Q: An aspartate on one of the target's helices faces both a lysine and an asparagine of the starting nanobody. The target comes from beta-soluble NSF attachment protein-like, of Euteleostomi.

Its sequence is: EDACEIYARAANMFKMAKNWSAAGNAFCQAARLHMQLQNKLDSATSFVDAGNAFKKADPQEAINCLNQAIDIYTDMVSLQPRSGAGMSPQP

The nanobody starts as: QVQLVESGGGLVQAGGSLRLSCAASGRTFSINAMGWFRQAPGKEREIVGAIKWVTGRTYYADSVRGRVTISRDYAQNTVYLQMNSLKPEDTAVYYCAATERFVILGPVSASDFAYWGQGTQVTVSS

Computed backbone of the complex, before any changes:
């Protein structure tokens, strides 16, 4: 229970105060930290939470966040090598 | 909203290597993809390669395939272009680009990218 939990708690506090942009930003920070820790599902979930928070304040940003979650989910079902290789684009 | 700053350019001899960096700042959490483009004098800007931000999956143009690697440091909001076996024809201004729009990797174009850096010069001498 570390920075990820702190950002999630802050995001929920901002939701209660109806500061939707701050809530969305806090969820995005949680998503980034989860990805750094290789917690892909938690990262995708945090991006969804960010998208839901942004829906009222910035619908385009909500779409952007949901697209990040889609990328993560799609990557989780892929059989191809992940980032860092850089040499193997596939036909 | 998103600012991009390239660095690492310079003069290098043919056959050498060079690593470019591009630091992103601002609302970086919504970046979907980043790319490297280059423009030689008198030529049109062309794709070098692109990377999906959260997953790290990459695409490379045929002209550089096998000689370049794009990677990213997700925590530092930085993307890198490692160039090896450089040729005089690689001489160009190299640009970092980013977009919030959903990108399907493949032959992407400059029009897919909304944010651009100022460019860094790479000169390859024979």
């Amino acid at each position: 229970e570390d920075a990820c939990e702190i950002y999630a708690r802050a995001a929920n506090m901002f939701k209660m105060a109806k500061n939707w942009s701050a809530a969305g930003n806090a969820f995005c920070q949680a998503a980034r930290l989860h990805m750094q820790l290789q917690n892909k599902l938690d990262s995708a979930t945090s991006f969804v939470d960010a998208g839901n928070a942004f829906k009222k304040a910035d619908p385009q940003e909500a779409i952007n966040c949901l697209n990040q979650a889609i990328d993560i989910y799609t990557d989780m079902v892929s059989l191809q090598p992940r980032s860092g290789a850089g040499m193997s684009p596939q036909p | 909203q998103v600012q991009l700053v390239e660095s690492g350019g310079g003069l290098v001899q043919a056959g050498g290597s060079l690593r470019l960096s591009c630091a992103a700042s601002g609302r970086t959490f919504s970046i979907n993809a980043m790319g490297w483009f280059r423009q030689a004098p008198g030529k049109e800007r062309e794709i070098v390669g692109a990377i999906k931000w959260v997953t790290g999956r990459t695409y490379y143009a045929d002209s550089v395939r096998g000689r370049v690697t794009i990677s990213r440091d997700y925590a530092q909001n930085t993307v890198y272009l490692q160039m090896n076996s450089l040729k005089p024809e690689d001489t160009a201004v190299y640009y970092c680009a980013a977009t919030e729009r959903f990108v399907i990797l493949g032959p992407v174009s400059a029009s897919d990218f909304a944010y651009w850096g100022q460019g860094t010069q790479v000169t390859v001498s024979s």

How is this pair to be read?

A: Structures and binding effects alike are computed, not measured, and may be mistaken. Numbering is sequential along each chain, with no antibody scheme, and the aspartate is target D71. Every replacement is in the nanobody. Each mutant is made from, and compared with, the baseline, the best design so far.

Q: What does F102I do in CDR3?

A: Predicted affinity decreases. F102 lies against target N67 and D71, whereas the isoleucine mutant cannot be placed reliably. A flat ring may cover that surface better than a branched chain.

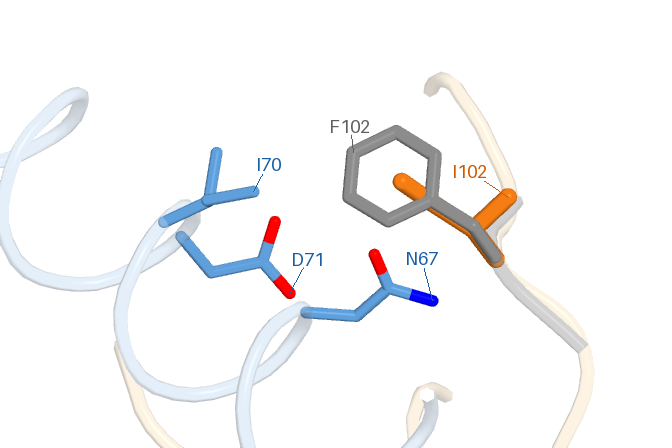
F102I near target N67 and D71, with the old side chain gray, the new one orange and target residues blue. Dashes in these pictures mark polar contacts in a single prediction; the discussion ignores those that don't recur across predictions.

Q: What about F29Y in CDR1 with W53F and T55F in CDR2?

A: The mutant is less likely to bind, by the model. In the baseline, F29 rests on target N25, C28 and E61, W53 grazes target R32, and T55 meets target D71 and D75. No dependable pose emerges, so the cause stays open.

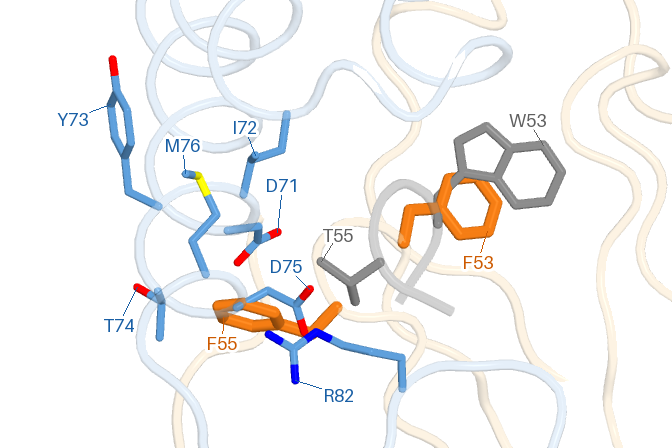
T55F and W53F, overlaid on the earlier pose, near target D71, I72 and D75.

Q: And F29L with T55Q?

A: The predicted effect is negative. Leucine removes the ring beside target C28, and glutamine lengthens the side chain beside target D71 and D75. The docking becomes uncertain, and either could be responsible.

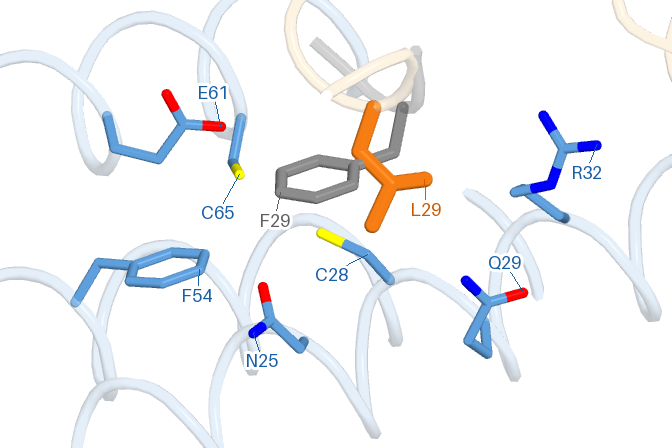
F29L, overlaid on the earlier pose, near target N25, C28 and E61.

Q: How do S30D and N32T fare in CDR1?

A: They are expected to hurt. S30 brushes target E61, N64 and Q68, while N32 hydrogen-bonds to target D71. The mutant has no trustworthy pose. Aspartate might be repelled by E61, or threonine might fall short of D71.

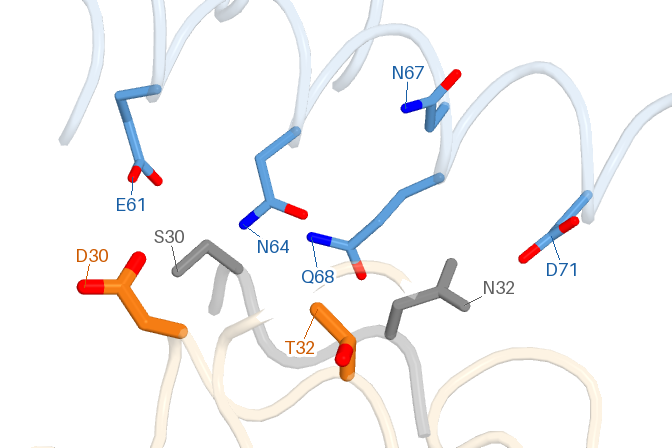
S30D and N32T near target E61, N64, Q68 and D71.

Q: What happens with F29V alone?

A: Predicted affinity is about the same, so the baseline stays. Valine keeps target C28, gives up N25 and E61, and makes a backbone hydrogen bond to target Q68. The nanobody shifts, and its R27 bonds to target N25. These gains may offset the missing ring.

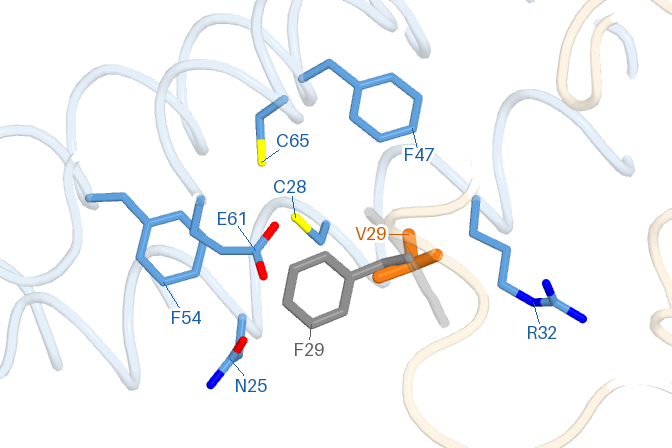
F29V near target N25, C28 and E61.

Q: And T55N by itself?

A: It is predicted to diminish binding. Threonine fits against target D71 and D75, but with asparagine no clear binding position is found. Threonine's compact, branched shape may matter more than polarity alone.

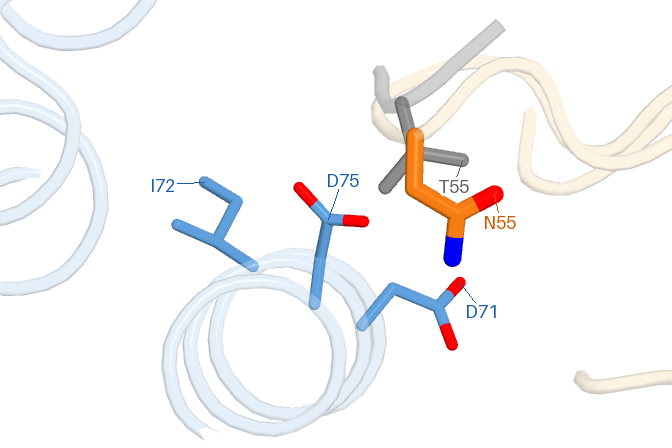
T55N near target D71, I72 and D75.

Q: What comes of F29H with G56S in CDR2?

A: The predicted effect is neutral, and neither is kept. Histidine retains target C28, hydrogen-bonds to E61 and reaches target Q68 through its backbone, perhaps trading nonpolar contact for polar. Position 56 has no lasting contact with either side chain.

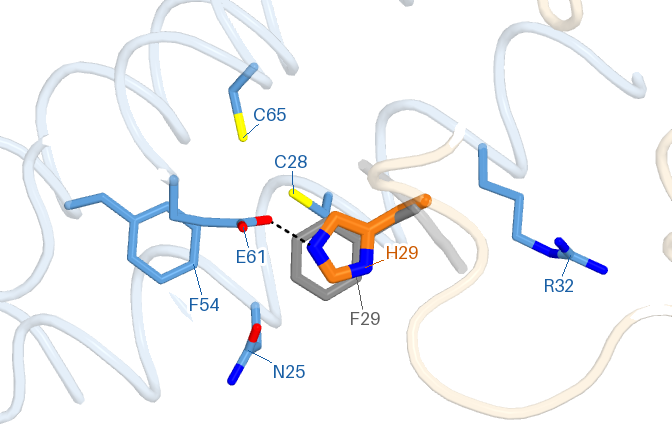
F29H near target N25, C28 and E61.

Q: What about E100N and F102H, both in CDR3?

A: Predicted affinity increases, and this mutant becomes the baseline. Histidine stays against target N67 and hydrogen-bonds to D71, which phenylalanine only touches. E100 skims target E61 and N64, and N100 skims only N64. Removing a negative charge near E61 may help, but the two effects are not separated.

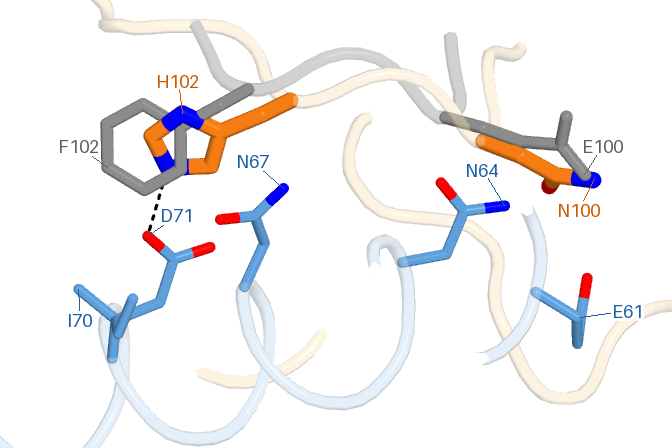
F102H and E100N near target E61, N64, N67 and D71.

Q: How do F29T, N32Y and V54Q fare across CDR1 and CDR2?

A: They are predicted to boost binding greatly, and all three enter the baseline. The pose shifts. T29 keeps target C28, adding contact with R32 and a backbone bond to Q68. N32 hydrogen-bonds to target Q68 and D71; Y32 keeps the D71 bond and spreads over N67, Q68 and D71. Q54 retains valine's contacts with target F47, Q68 and I72 and adds a hydrogen bond to Q68. Combining surface coverage with polar bonds plausibly suits this helix, though no single replacement can claim the gain.

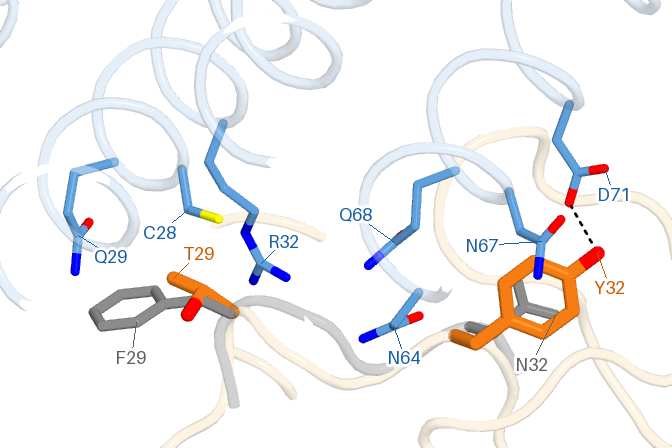
F29T and N32Y near target C28, R32, N67, Q68 and D71.

Q: What does H102F, restoring the original residue, do?

A: The mutant is more likely to bind, by the model, and becomes the baseline. By now H102 touches only target N67, without its D71 bond. Phenylalanine touches N67 too, in a shifted pose. The contacts leave the gain unexplained, though a nonpolar ring may be preferable once histidine has no bonding partner.

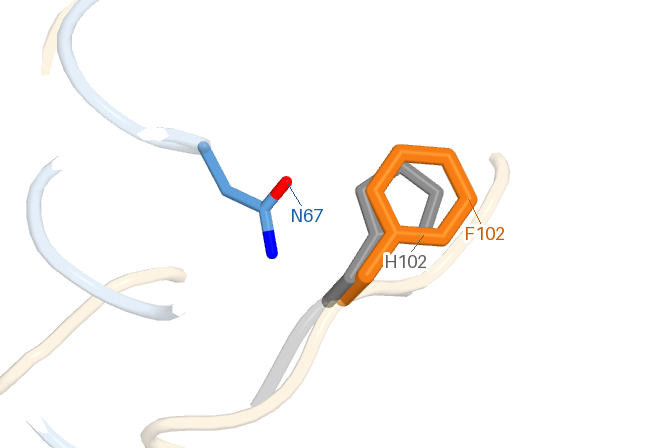
H102F beside target N67.

Q: What about R27K, T29V and I31F in CDR1?

A: Predicted affinity decreases sharply. R27 forms a salt bridge with target D58 and leans on E61, while lysine holds nothing steadily. V29 only grazes target R32, losing threonine's C28 contact and Q68 bond. F31 keeps isoleucine's backbone bond to target Q68, and S30 gains one. But the pose moves, parting Y32 from target Q68 and F102 from target N67, so the damage seems widespread.

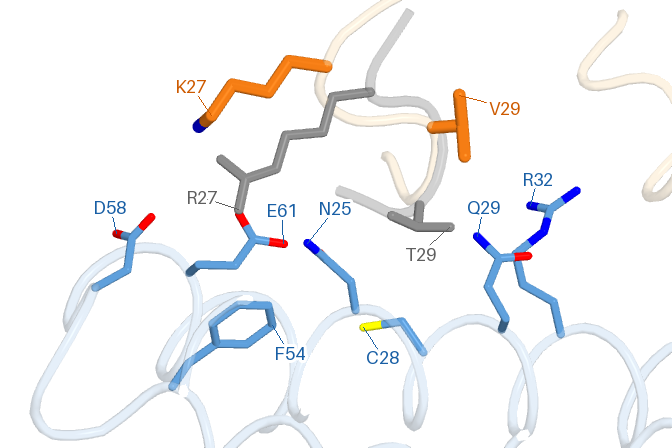
T29V and R27K near target C28, R32, D58 and E61.

Q: And I31T, T55L and R57Q?

A: They are expected to hurt badly. R57 has a salt bridge to target D75 and a hydrogen bond to Q80, and neutral glutamine keeps neither. L55 touches target D75 but no longer D71, while T31 preserves the backbone bond to target Q68. As the pose shifts, T29 swaps its bond to target Q68 for contact with Q29, S30 bonds to target Q68 instead of N64, and Y32 leaves target N67. The lost charge pair is one plausible cause.

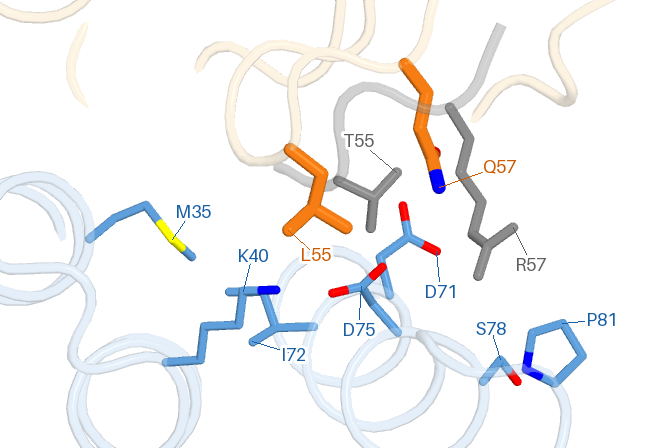
T55L and R57Q near target D71, D75 and S78.

Q: What does S30Y do alone?

A: The predicted effect is strongly negative. The backbone of S30 bonds to target N64, whereas tyrosine merely brushes Q60, E61 and N64. The nanobody moves, T29 leaves target C28, and Y32 bonds to target N64 instead of D71. New polar links from R27 and T29 to target E61 do not compensate. The ring is probably too bulky for the loop's previous seat.

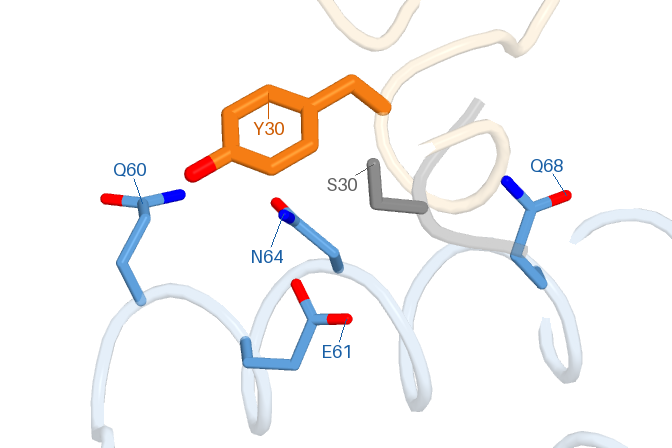
S30Y near target Q60, E61, N64 and Q68.

Q: And K52Y in CDR2?

A: The mutant is far less likely to bind, by the model. Lysine forms a salt bridge with target D71, which uncharged tyrosine hardly reaches. R27 also switches its bridge from target D58 to E61. This lone replacement suggests that the positive charge opposite D71 matters.

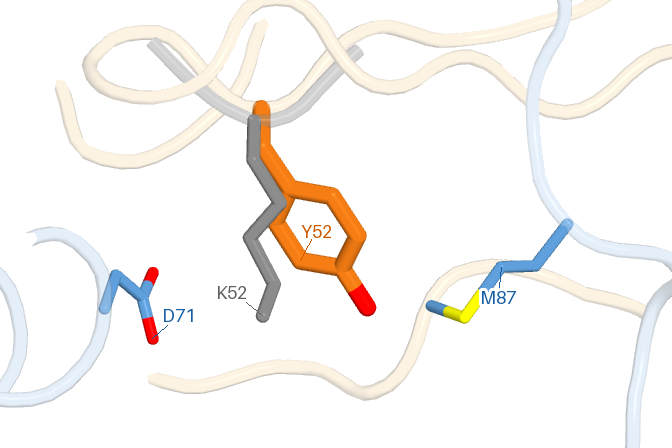
K52Y near target D71 and M87.

Q: How do S30Y, Q54S and R57W fare together?

A: Predicted affinity decreases steeply, with no credible pose. S30Y is already unfavorable alone. Serine also shortens the side chain spanning target F47, Q68 and I72, and tryptophan removes the charge facing target D75, but their shares are unknown.

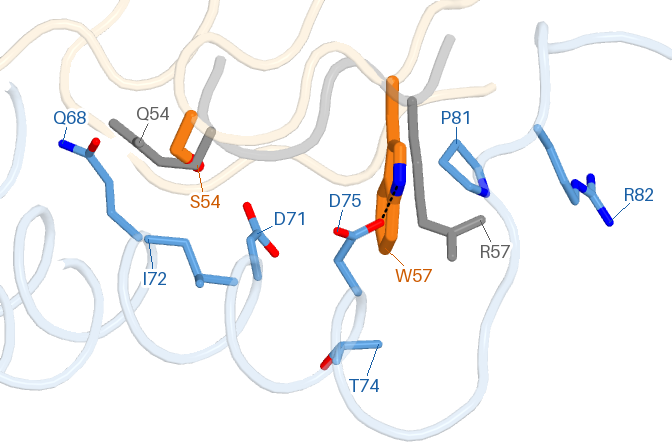
Q54S and R57W near target Q68, I72 and D75.

Q: What about R27K, K52R and T55S?

A: They are predicted to diminish binding greatly, and the nanobody's placement becomes unclear. The charges facing target D58 and D71 remain but change in reach and shape, and position 55 loses a methyl group beside target D71 and D75. Chemical similarity is apparently not enough for at least one of them.

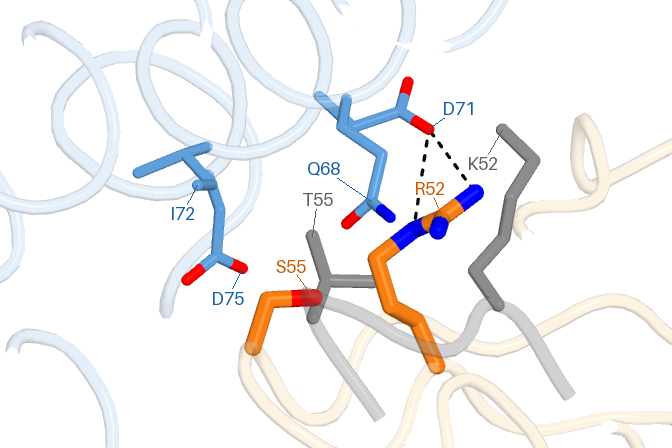
T55S and K52R near target D71, I72 and D75.

Q: And Y32F with T55S?

A: The predicted effect is heavily negative. F32 still covers target N67 and D71, but loses Q68 and has no hydroxyl to bond with D71. S55 stays against target D75 and gains hydrogen bonds to D71, which K52 also presses against. S30 loses its bond to target N64, and R27 trades target D58 for E61. The missing hydroxyl is a reasonable suspect, though T55S may contribute.

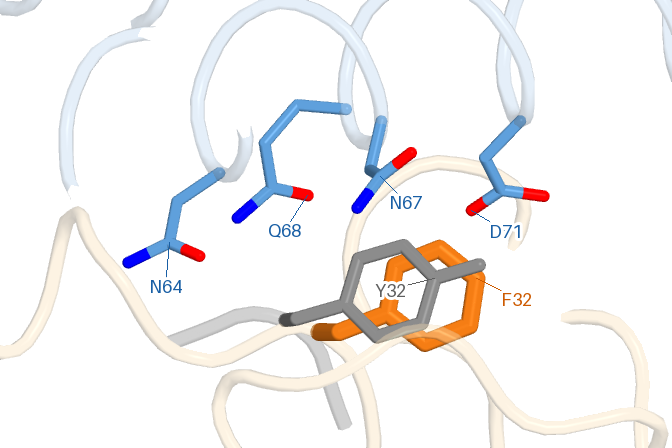
Y32F near target N67, Q68 and D71.

Q: What happens with I31E and Y32F?

A: They are expected to hurt severely, and no pose is convincing. I31 bonds to target Q68 through its backbone, which glutamate could also do, but glutamate brings negative charge toward an acidic face. F32 again lacks the hydroxyl for target D71. Either could matter.

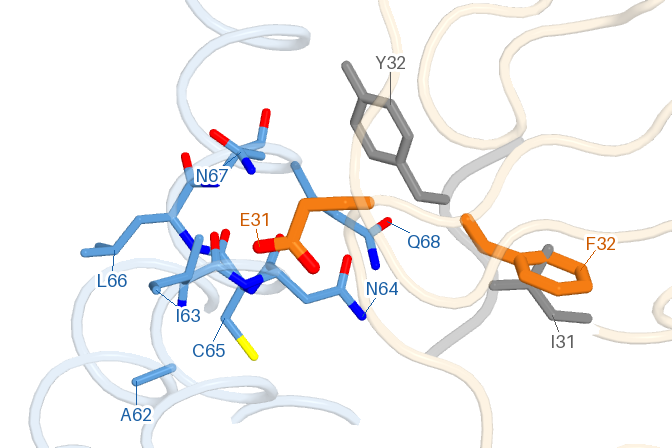
Y32F and I31E, overlaid on the earlier pose, near target N64, N67 and Q68.

Q: What about R27K, Q54V and T55W?

A: This mutant is much less likely to bind, by the model, and cannot be positioned with confidence. Lysine alters the partner of target D58, valine cannot make glutamine's hydrogen bond to target Q68, and tryptophan may crowd target D71 and D75. Their effects cannot be disentangled.

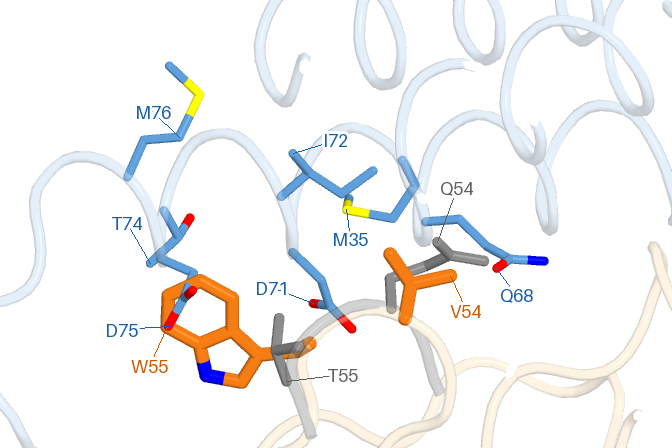
Q54V and T55W, overlaid on the earlier pose, near target Q68, D71, I72 and D75.

Q: Which design is best overall?

A: The baseline reached with H102F, which differs from the start by F29T, N32Y, V54Q and E100N. Its predicted affinity is far higher than the start's, and its modelled interface is moderately confident.

Its sequence is: QVQLVESGGGLVQAGGSLRLSCAASGRTTSIYAMGWFRQAPGKEREIVGAIKWQTGRTYYADSVRGRVTISRDYAQNTVYLQMNSLKPEDTAVYYCAATNRFVILGPVSASDFAYWGQGTQVTVSS

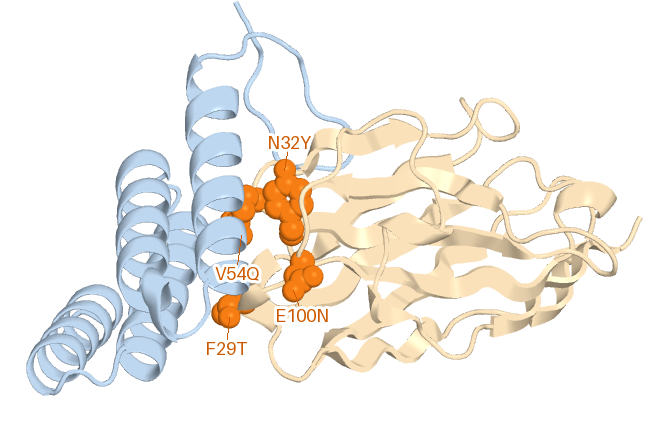
The final complex, with the target pale blue, the binder pale orange and side chains that differ from the start as orange spheres.

Q: What does this target want from a binder?

A: The predictions favor positive charges opposite its aspartates: binder R27 at D58, K52 at D71 and R57 at D75, with the clearest evidence for K52. They favor binder Y32 and Q54, which both cover the helix and hydrogen-bond to it, at target D71 and Q68 respectively. Binder T29, S30 and I31 supply backbone bonds to target Q68 and N64, with position 29 tolerating several side chains and small serine preferred at 30. Compact threonine suits binder position 55, and a phenylalanine ring at 102 suits target N67. Framework Y74 and N77 hold target R32, though no mutant tests them.

The predictions argue against tyrosine at binder position 30 or 52, asparagine at 55 and isoleucine at 102. On evidence from combined replacements only, they also discourage swapping R27 or R57, removing the Y32 hydroxyl, or adding acidic residues to CDR1.